# Fitting a helical minibinder to an Arthrobacter terrae toxin

The binder covers a largely hydrophobic stretch of β-strands on a toxin from Arthrobacter terrae, together with neighbouring loops that offer exposed backbone and a few charges. The target sequence may be just one domain of the toxin.

Target: MIGRSAPKHGISSVDGIEAATWPLVSVPLDADDPRRFLRLGFDAQGRLLELVVLVRDDGSEELINAMRCRPQYSGMLG

Starting binder: GGAGLSEEEKESMEENFEKMRDDPEMRKRMKRGAKRMKRILENQDLDPDDRRFISQILELLNRWLEEIEREERQ

The predicted pose of the binder on its target:
């Protein structure tokens, strides 16, 4: 059973899924666990979103977090 | 350095741009994103690291959009 996290930062799941499906950036969130990806993408209104995606062994993907991107990614996660 | 896009992130952007190249809706979304990012950079309240991050994304995005327009004019 996949647990649902609380809605995050006012981002609809439709906007998050769209941005996560067509990302600008998709890199492993942690080099030691490459199944979690940090993605950056635009929603339909052009707002930059930060997304965390879990990619399972069967190739399925789950969006586990979505928020409006704040520039807290100034190379700190690279 | 520590501010801005990592080399891995830049590489990811280039790969993802190629996936979006033939999708008119994704090109529209990228143009809207670029316009919004330009507005963000006009605000003087951004921390310098954040400004560098947004500027680097916008620079790569604008290069890609300009390349597409150049190719379509041929």
């Amino acid at each position: 059973m996949i647990g649902r996290s609380a809605p995050k930062h006012g981002i609809s799941s439709v906007d998050g899924i769209e941005a996560a499906t067509w990302p600008l950036v998709s890199v492993p969130l942690d080099a030691d666990d490459p199944r979690r990806f940090l993605r950056l993408g635009f929603d339909a209104q052009g707002r930059l979103l930060e997304l965390v995606v879990l990619v399972r062994d069967d190739g399925s993907e789950e969006l586990i977090n979505a928020m409006r991107c704040r520039p807290q990614y100034s190379g700190m996660l690279g | 350095g520590g501010a801005g896009l990592s080399e891995e992130e830049k590489e990811s952007m280039e790969e993802n741009f190629e996936k979006m190249r033939d999708d008119p809706e994704m090109r529209k979304r990228m143009k809207r994103g670029a316009k919004r990012m330009k507005r963000i950079l006009e605000n003087q309240d951004l921390d310098p690291d954040d400004r560098r991050f947004i500027s680097q994304i916008l620079e790569l995005l604008n290069r890609w959009l300009e390349e597409i327009e150049r190719e379509e004019r041929q």

The 74-residue binder touches this surface with three helices. Every structure and effect described here is computed, not measured. Each design is built on and compared with the current lead, initially the starting binder, and its substitutions carry forward only if it takes over that role.

## The valine patch and target Phe42

Binding to the target under Glu9Met and Arg36Ala is predicted to be preserved. In helix 1, Glu9 lies against target Val25 and Val27, while Met9 keeps only Val25. In helix 2, Ala36 gives up arginine's hydrogen bond to the target Gln45 backbone and its contact with target Arg47. Either these contacts matter little or the substitutions offset each other.

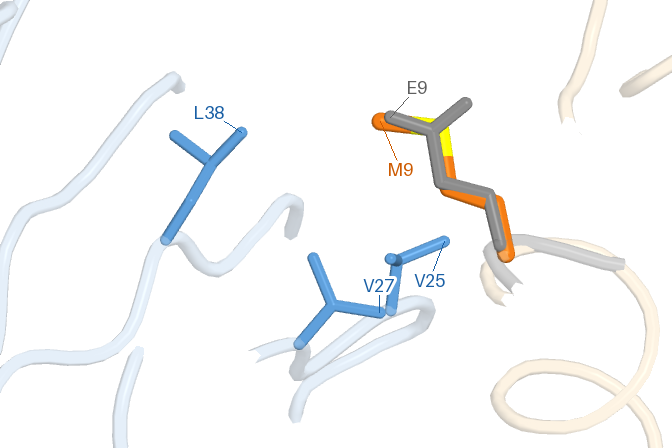
Glu9Met near target Val25, Val27 and Leu38, with the old side chain gray, the new one orange and target residues blue. In every panel, a dashed line is a polar contact in that particular model; the text follows the consensus of the predictions, so the two can differ.

Provided Arg29Gln and Met37Ala are present, the binder's hold is expected to loosen sharply. The model finds no reliable placement for this design. In the lead, Arg29 forms a salt bridge with target Glu18, and both replaced helix 2 residues rest on target Phe42. Removing a charge pair and hydrophobic cover together could explain the loss.

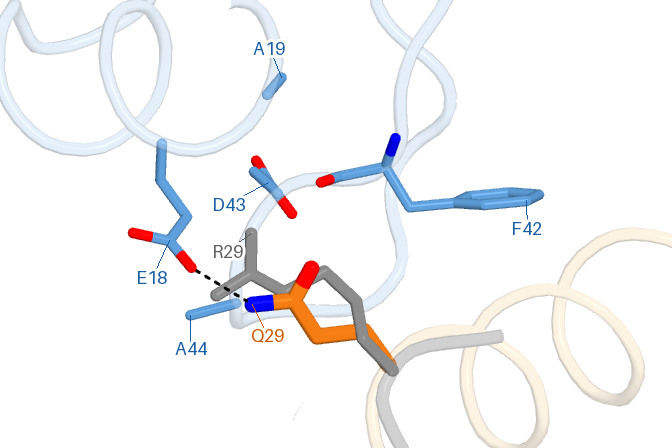
Arg29Gln near target Glu18, Phe42 and Asp43.

With Arg21Lys and Met30Leu in place, the binder is predicted to bind about as well as before. Loop position 21 has no lasting target contact either way. Leu30, in helix 2, keeps target Phe42 but loses target Leu24, which binder Met20 now reaches. Neighbouring hydrophobic side chains seem able to share this surface.

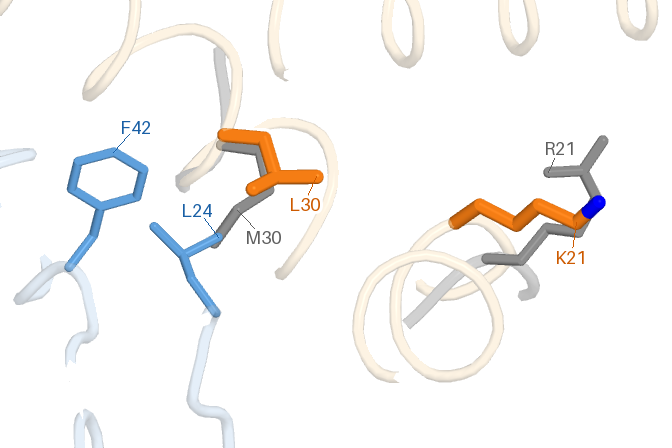
Met30Leu and Arg21Lys, with target Leu24 and Phe42.

The predicted call for Met26Phe, Arg32Phe and Leu61Phe is a large loss. No trustworthy complex emerges. In the lead, Met26 touches target Trp22, Arg32 hydrogen-bonds to the target Ala44 backbone, and helix 3's Leu61 meets target Phe42. Three new rings may crowd the interface or the binder's core, but none can be singled out.

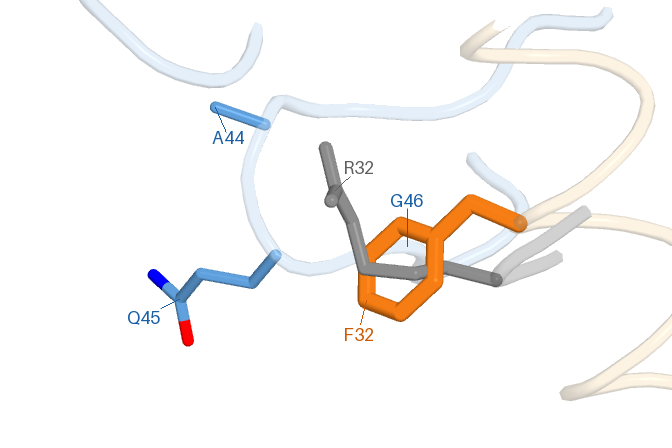
Arg32Phe beside target Ala44, Gln45 and Gly46.

## Polar contacts around the hydrophobic centre

Binding under Arg29Lys, Met30Val and Asp50Lys is predicted to be impaired. Lys29 retains the salt bridge to target Glu18, but the shorter Val30 loses target Leu24 and only grazes Phe42. In helix 3, position 50 shifts from target Pro71 to Arg70, bringing like charges together. Thinner packing and repulsion are both plausible causes.

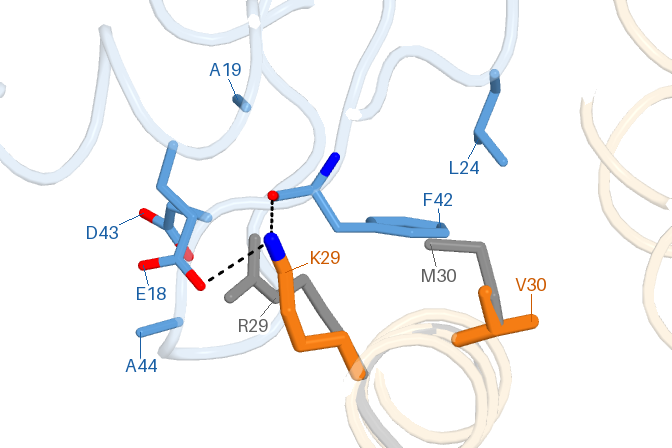
Arg29Lys and Met30Val near target Glu18, Leu24 and Phe42.

Given Met20Leu, Met37Ala and Asp50Asn, the binder's hold is expected to loosen. Leu20 keeps target Trp22 and adds Leu24. However, Ala37 no longer reaches target Phe42, Asn50 merely brushes target Pro71, and binder Ile54 loses that proline. Both designs with Ala37 fare poorly, suggesting that this position needs more hydrophobic bulk.

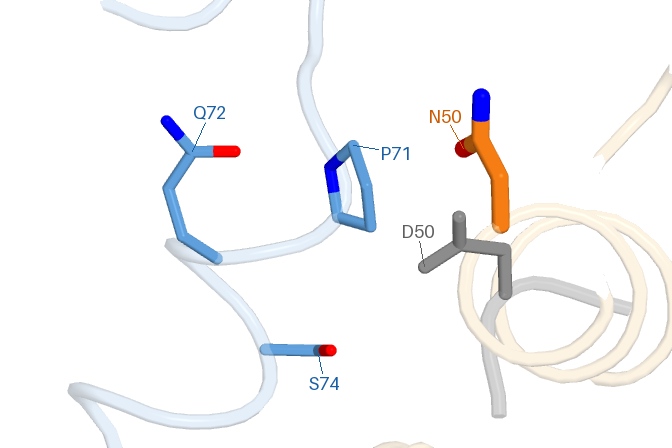
Asp50Asn beside target Pro71, Gln72 and Ser74.

With Asn16Asp, Met20Leu and Met30Leu in place, the binder is predicted to bind far worse. Its position on the target becomes uncertain. Each leucine has already appeared in a design that still docks, so suspicion falls on Asp16, although the combination could be responsible. In the lead, helix 1's Asn16 hydrogen-bonds to the target Leu24 backbone. Aspartate lacks the amide's hydrogen-bond donor and would put a charge beside a hydrophobic patch.

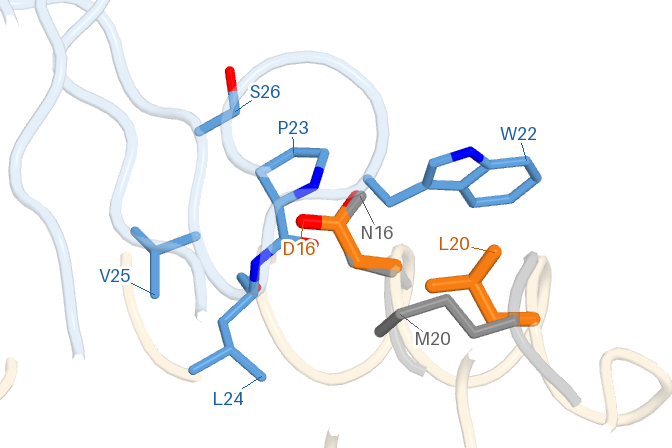
Asn16Asp and Met20Leu alongside target Trp22, Pro23 and Leu24.

## Target Trp22 and the face of helix 2

The predicted call for Met26Phe, Arg32Ala and Met37Leu is a gain. Phe26 takes over the contact with target Trp22, and Leu37 maintains the one with target Phe42. Ala32 surrenders the hydrogen bond to the target Ala44 backbone. Meanwhile, binder Asp23 gains a hydrogen bond to target Trp22, and binder Asn16 gains one to the target Pro23 backbone.

An aromatic ring should suit tryptophan's flat surface, and alanine and leucine both favor helices, but the credit cannot be divided. Phe26 alone evidently does not explain the earlier loss with three phenylalanines. This design becomes the current lead, carrying all three substitutions forward.

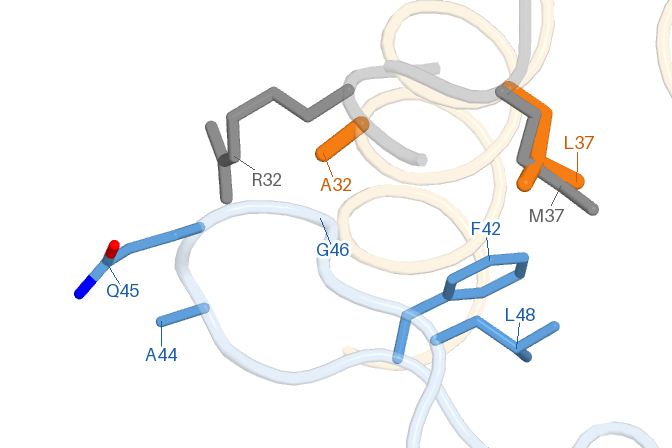
Arg32Ala and Met37Leu near target Phe42, Ala44 and Gly46.

Binding under Glu9Met and Asp23Ala is predicted to be improved. Met9 contacts target Val25, as glutamate does in the lead. In the binder's loop, Ala23 exchanges the hydrogen bond to target Trp22 for nonpolar contact, and binder Met30 regains target Leu24. Shedding two charges beside hydrophobic groups may make burial easier. Met9 brought no net gain alongside Ala36, so its own contribution is unclear. Both substitutions pass into the new current lead.

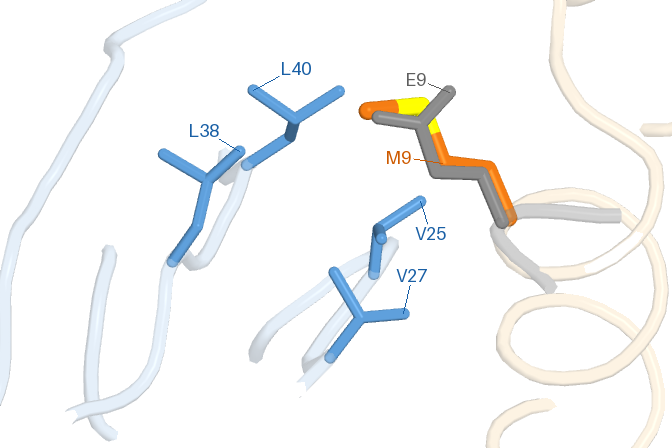
Glu9Met near target Val25, Val27, Leu38 and Leu40.

Provided Glu25Asn, Gly33Thr and Arg36Gln are present, the binder's hold is expected to weaken greatly. The model cannot settle on a bound arrangement. In the lead, Glu25 touches target Trp22, Arg36 bonds to the target Gln45 backbone, and Gly33 skims target Phe42 and Gly46. Since an earlier design tolerates losing Arg36, a likelier explanation is that threonine does not fit where glycine lets helix 2 approach closely.

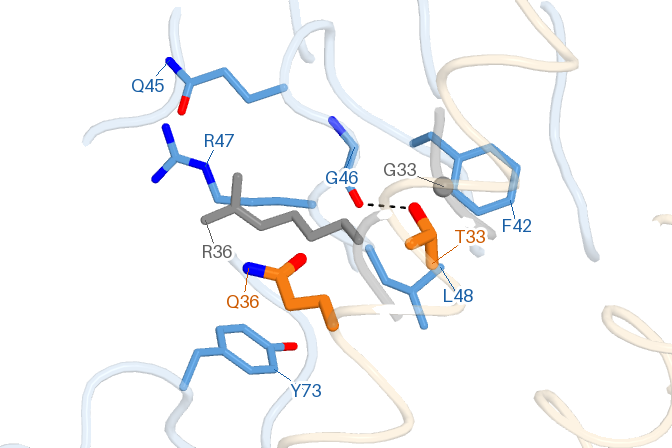
Arg36Gln and Gly33Thr near target Phe42, Gln45, Gly46 and Arg47.

With Met9Trp, Met13Leu and Gly33His in place, the binder is predicted to bind much worse. This design yields no dependable pose. In the lead, both methionines lie on target Val25, and Met13 also covers target Leu24. Their stiffer replacements may fit badly. Still, both designs that enlarge Gly33 lose their placement, which points to limited room there without proving it.

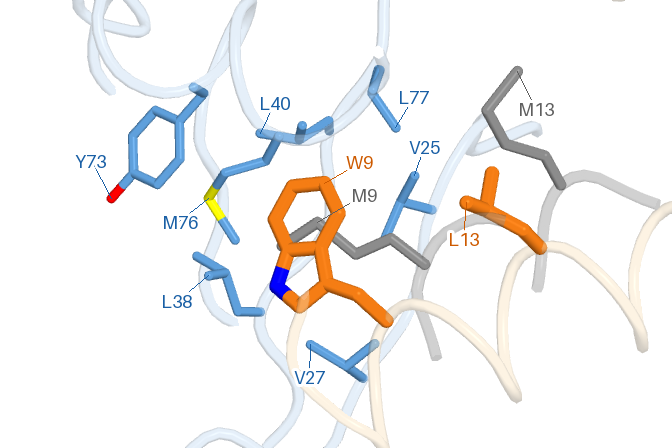
Met9Trp and Met13Leu near target Val25, Val27, Leu38 and Leu40.

The predicted call for Glu25Phe, Phe26Gln and Arg29Tyr is a loss. Phe25 lets go of target Trp22, while Gln26 still touches it but offers no ring. Tyr29 hydrogen-bonds to target Glu18, replacing arginine's salt bridge and dropping its bond to the target Phe42 backbone. The new side chains probably complement this region less well.

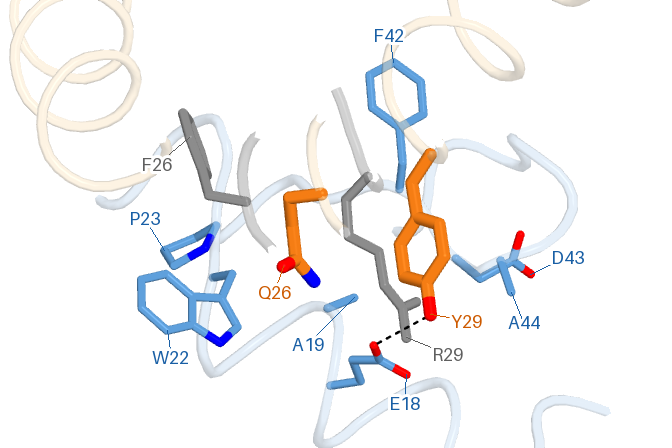
Arg29Tyr and Phe26Gln near target Glu18, Trp22 and Phe42.

## The rim and the exposed strand backbone

Binding under Asp47Ser and Asp50Ala is predicted to be preserved. Loop residue 47 goes from no stable contact to grazing target Leu77. In the current lead, Asp50 forms a salt bridge with target Arg70, whereas Ala50 rests on target Pro71. That charge pair appears dispensable, perhaps because water competes for it.

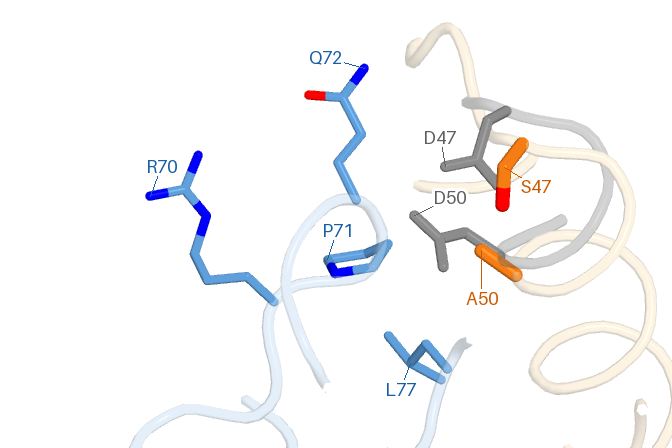
Asp50Ala and Asp47Ser near target Arg70, Pro71 and Leu77.

Given Phe26Tyr and Asp50Ala, the binder's hold is expected to stay about the same. Tyr26 keeps target Trp22 and adds a hydrogen bond to the target Pro23 backbone. Ala50 again forfeits the salt bridge, and binder Met30 loses target Leu24. The extra hydrogen bond brings no evident net benefit.

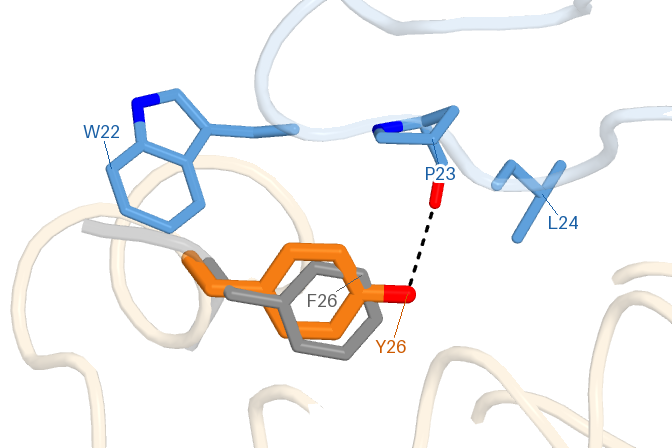
Phe26Tyr beside target Trp22, Pro23 and Leu24.

With Ala3Gly, Ser6Thr and Phe26Tyr in place, the binder is predicted to bind much as the lead does. Positions 3 and 6, in the opening loop, stay clear of the target. Tyr26 repeats its contacts with target Trp22 and Pro23, this time with Asp50 intact, suggesting that either ring serves equally well.

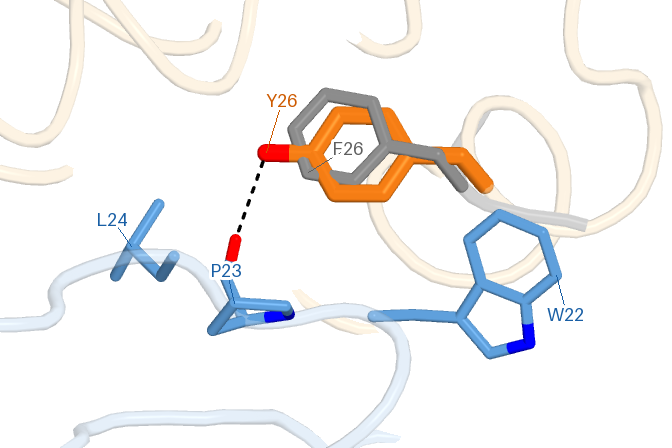
Phe26Tyr with target Trp22, Pro23 and Leu24.

The predicted call for Ser12Pro, Ala23Arg and Phe26Ile is a loss. Ser12 touches target Val25 and hydrogen-bonds to the target Ser26 backbone. Pro12 does neither and may distort helix 1, consistent with binder Glu8 losing target Val27. Arg23 and Ile26 both still reach target Trp22, though one adds charge and the other removes a ring.

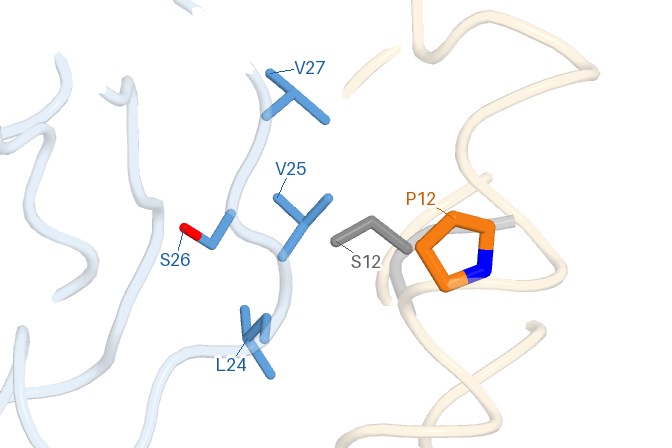
Ser12Pro beside target Leu24, Val25, Ser26 and Val27.

## The interface as a whole

The best design carries Glu9Met, Asp23Ala, Met26Phe, Arg32Ala and Met37Leu. It is predicted to bind far better than the starting binder, with a confidently modelled interface.

Final binder: GGAGLSEEMKESMEENFEKMRDAPEFRKRMKAGAKRLKRILENQDLDPDDRRFISQILELLNRWLEEIEREERQ

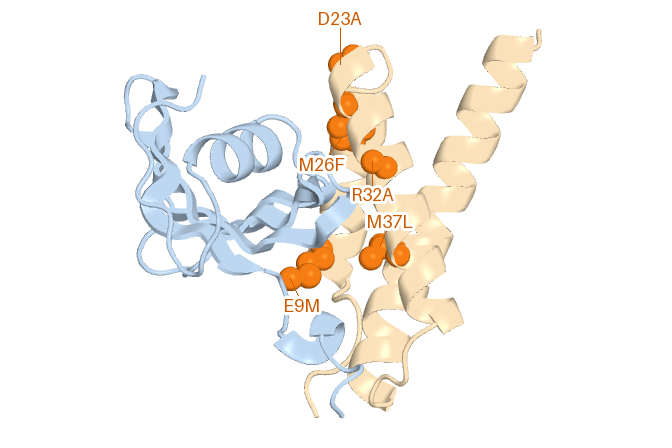
The final complex, with the target pale blue, the binder pale orange and side chains that differ from the start as orange spheres.

Because substitutions come in groups, the preferences at individual positions are inferences. The predictions favor hydrophobic cover of target Leu24, Val25 and Phe42, supplied by binder Met9, Met13, Phe17, Met30, Leu37 and Leu61. Around target Trp22, they favor binder Met20, alanine at 23, and phenylalanine or tyrosine at 26. Binder Ser12 and Asn16 provide hydrogen bonds to the target backbone, while Arg29 pairs with target Glu18. The binder's long charged side chains at 32 and 36 and its salt bridge at 50 appear less important.

The predictions argue against enlarging binder Gly33, shrinking positions 30 or 37 to valine or alanine respectively, placing proline at 12 or aspartate at 16, and adding rings at 32 and 61 together.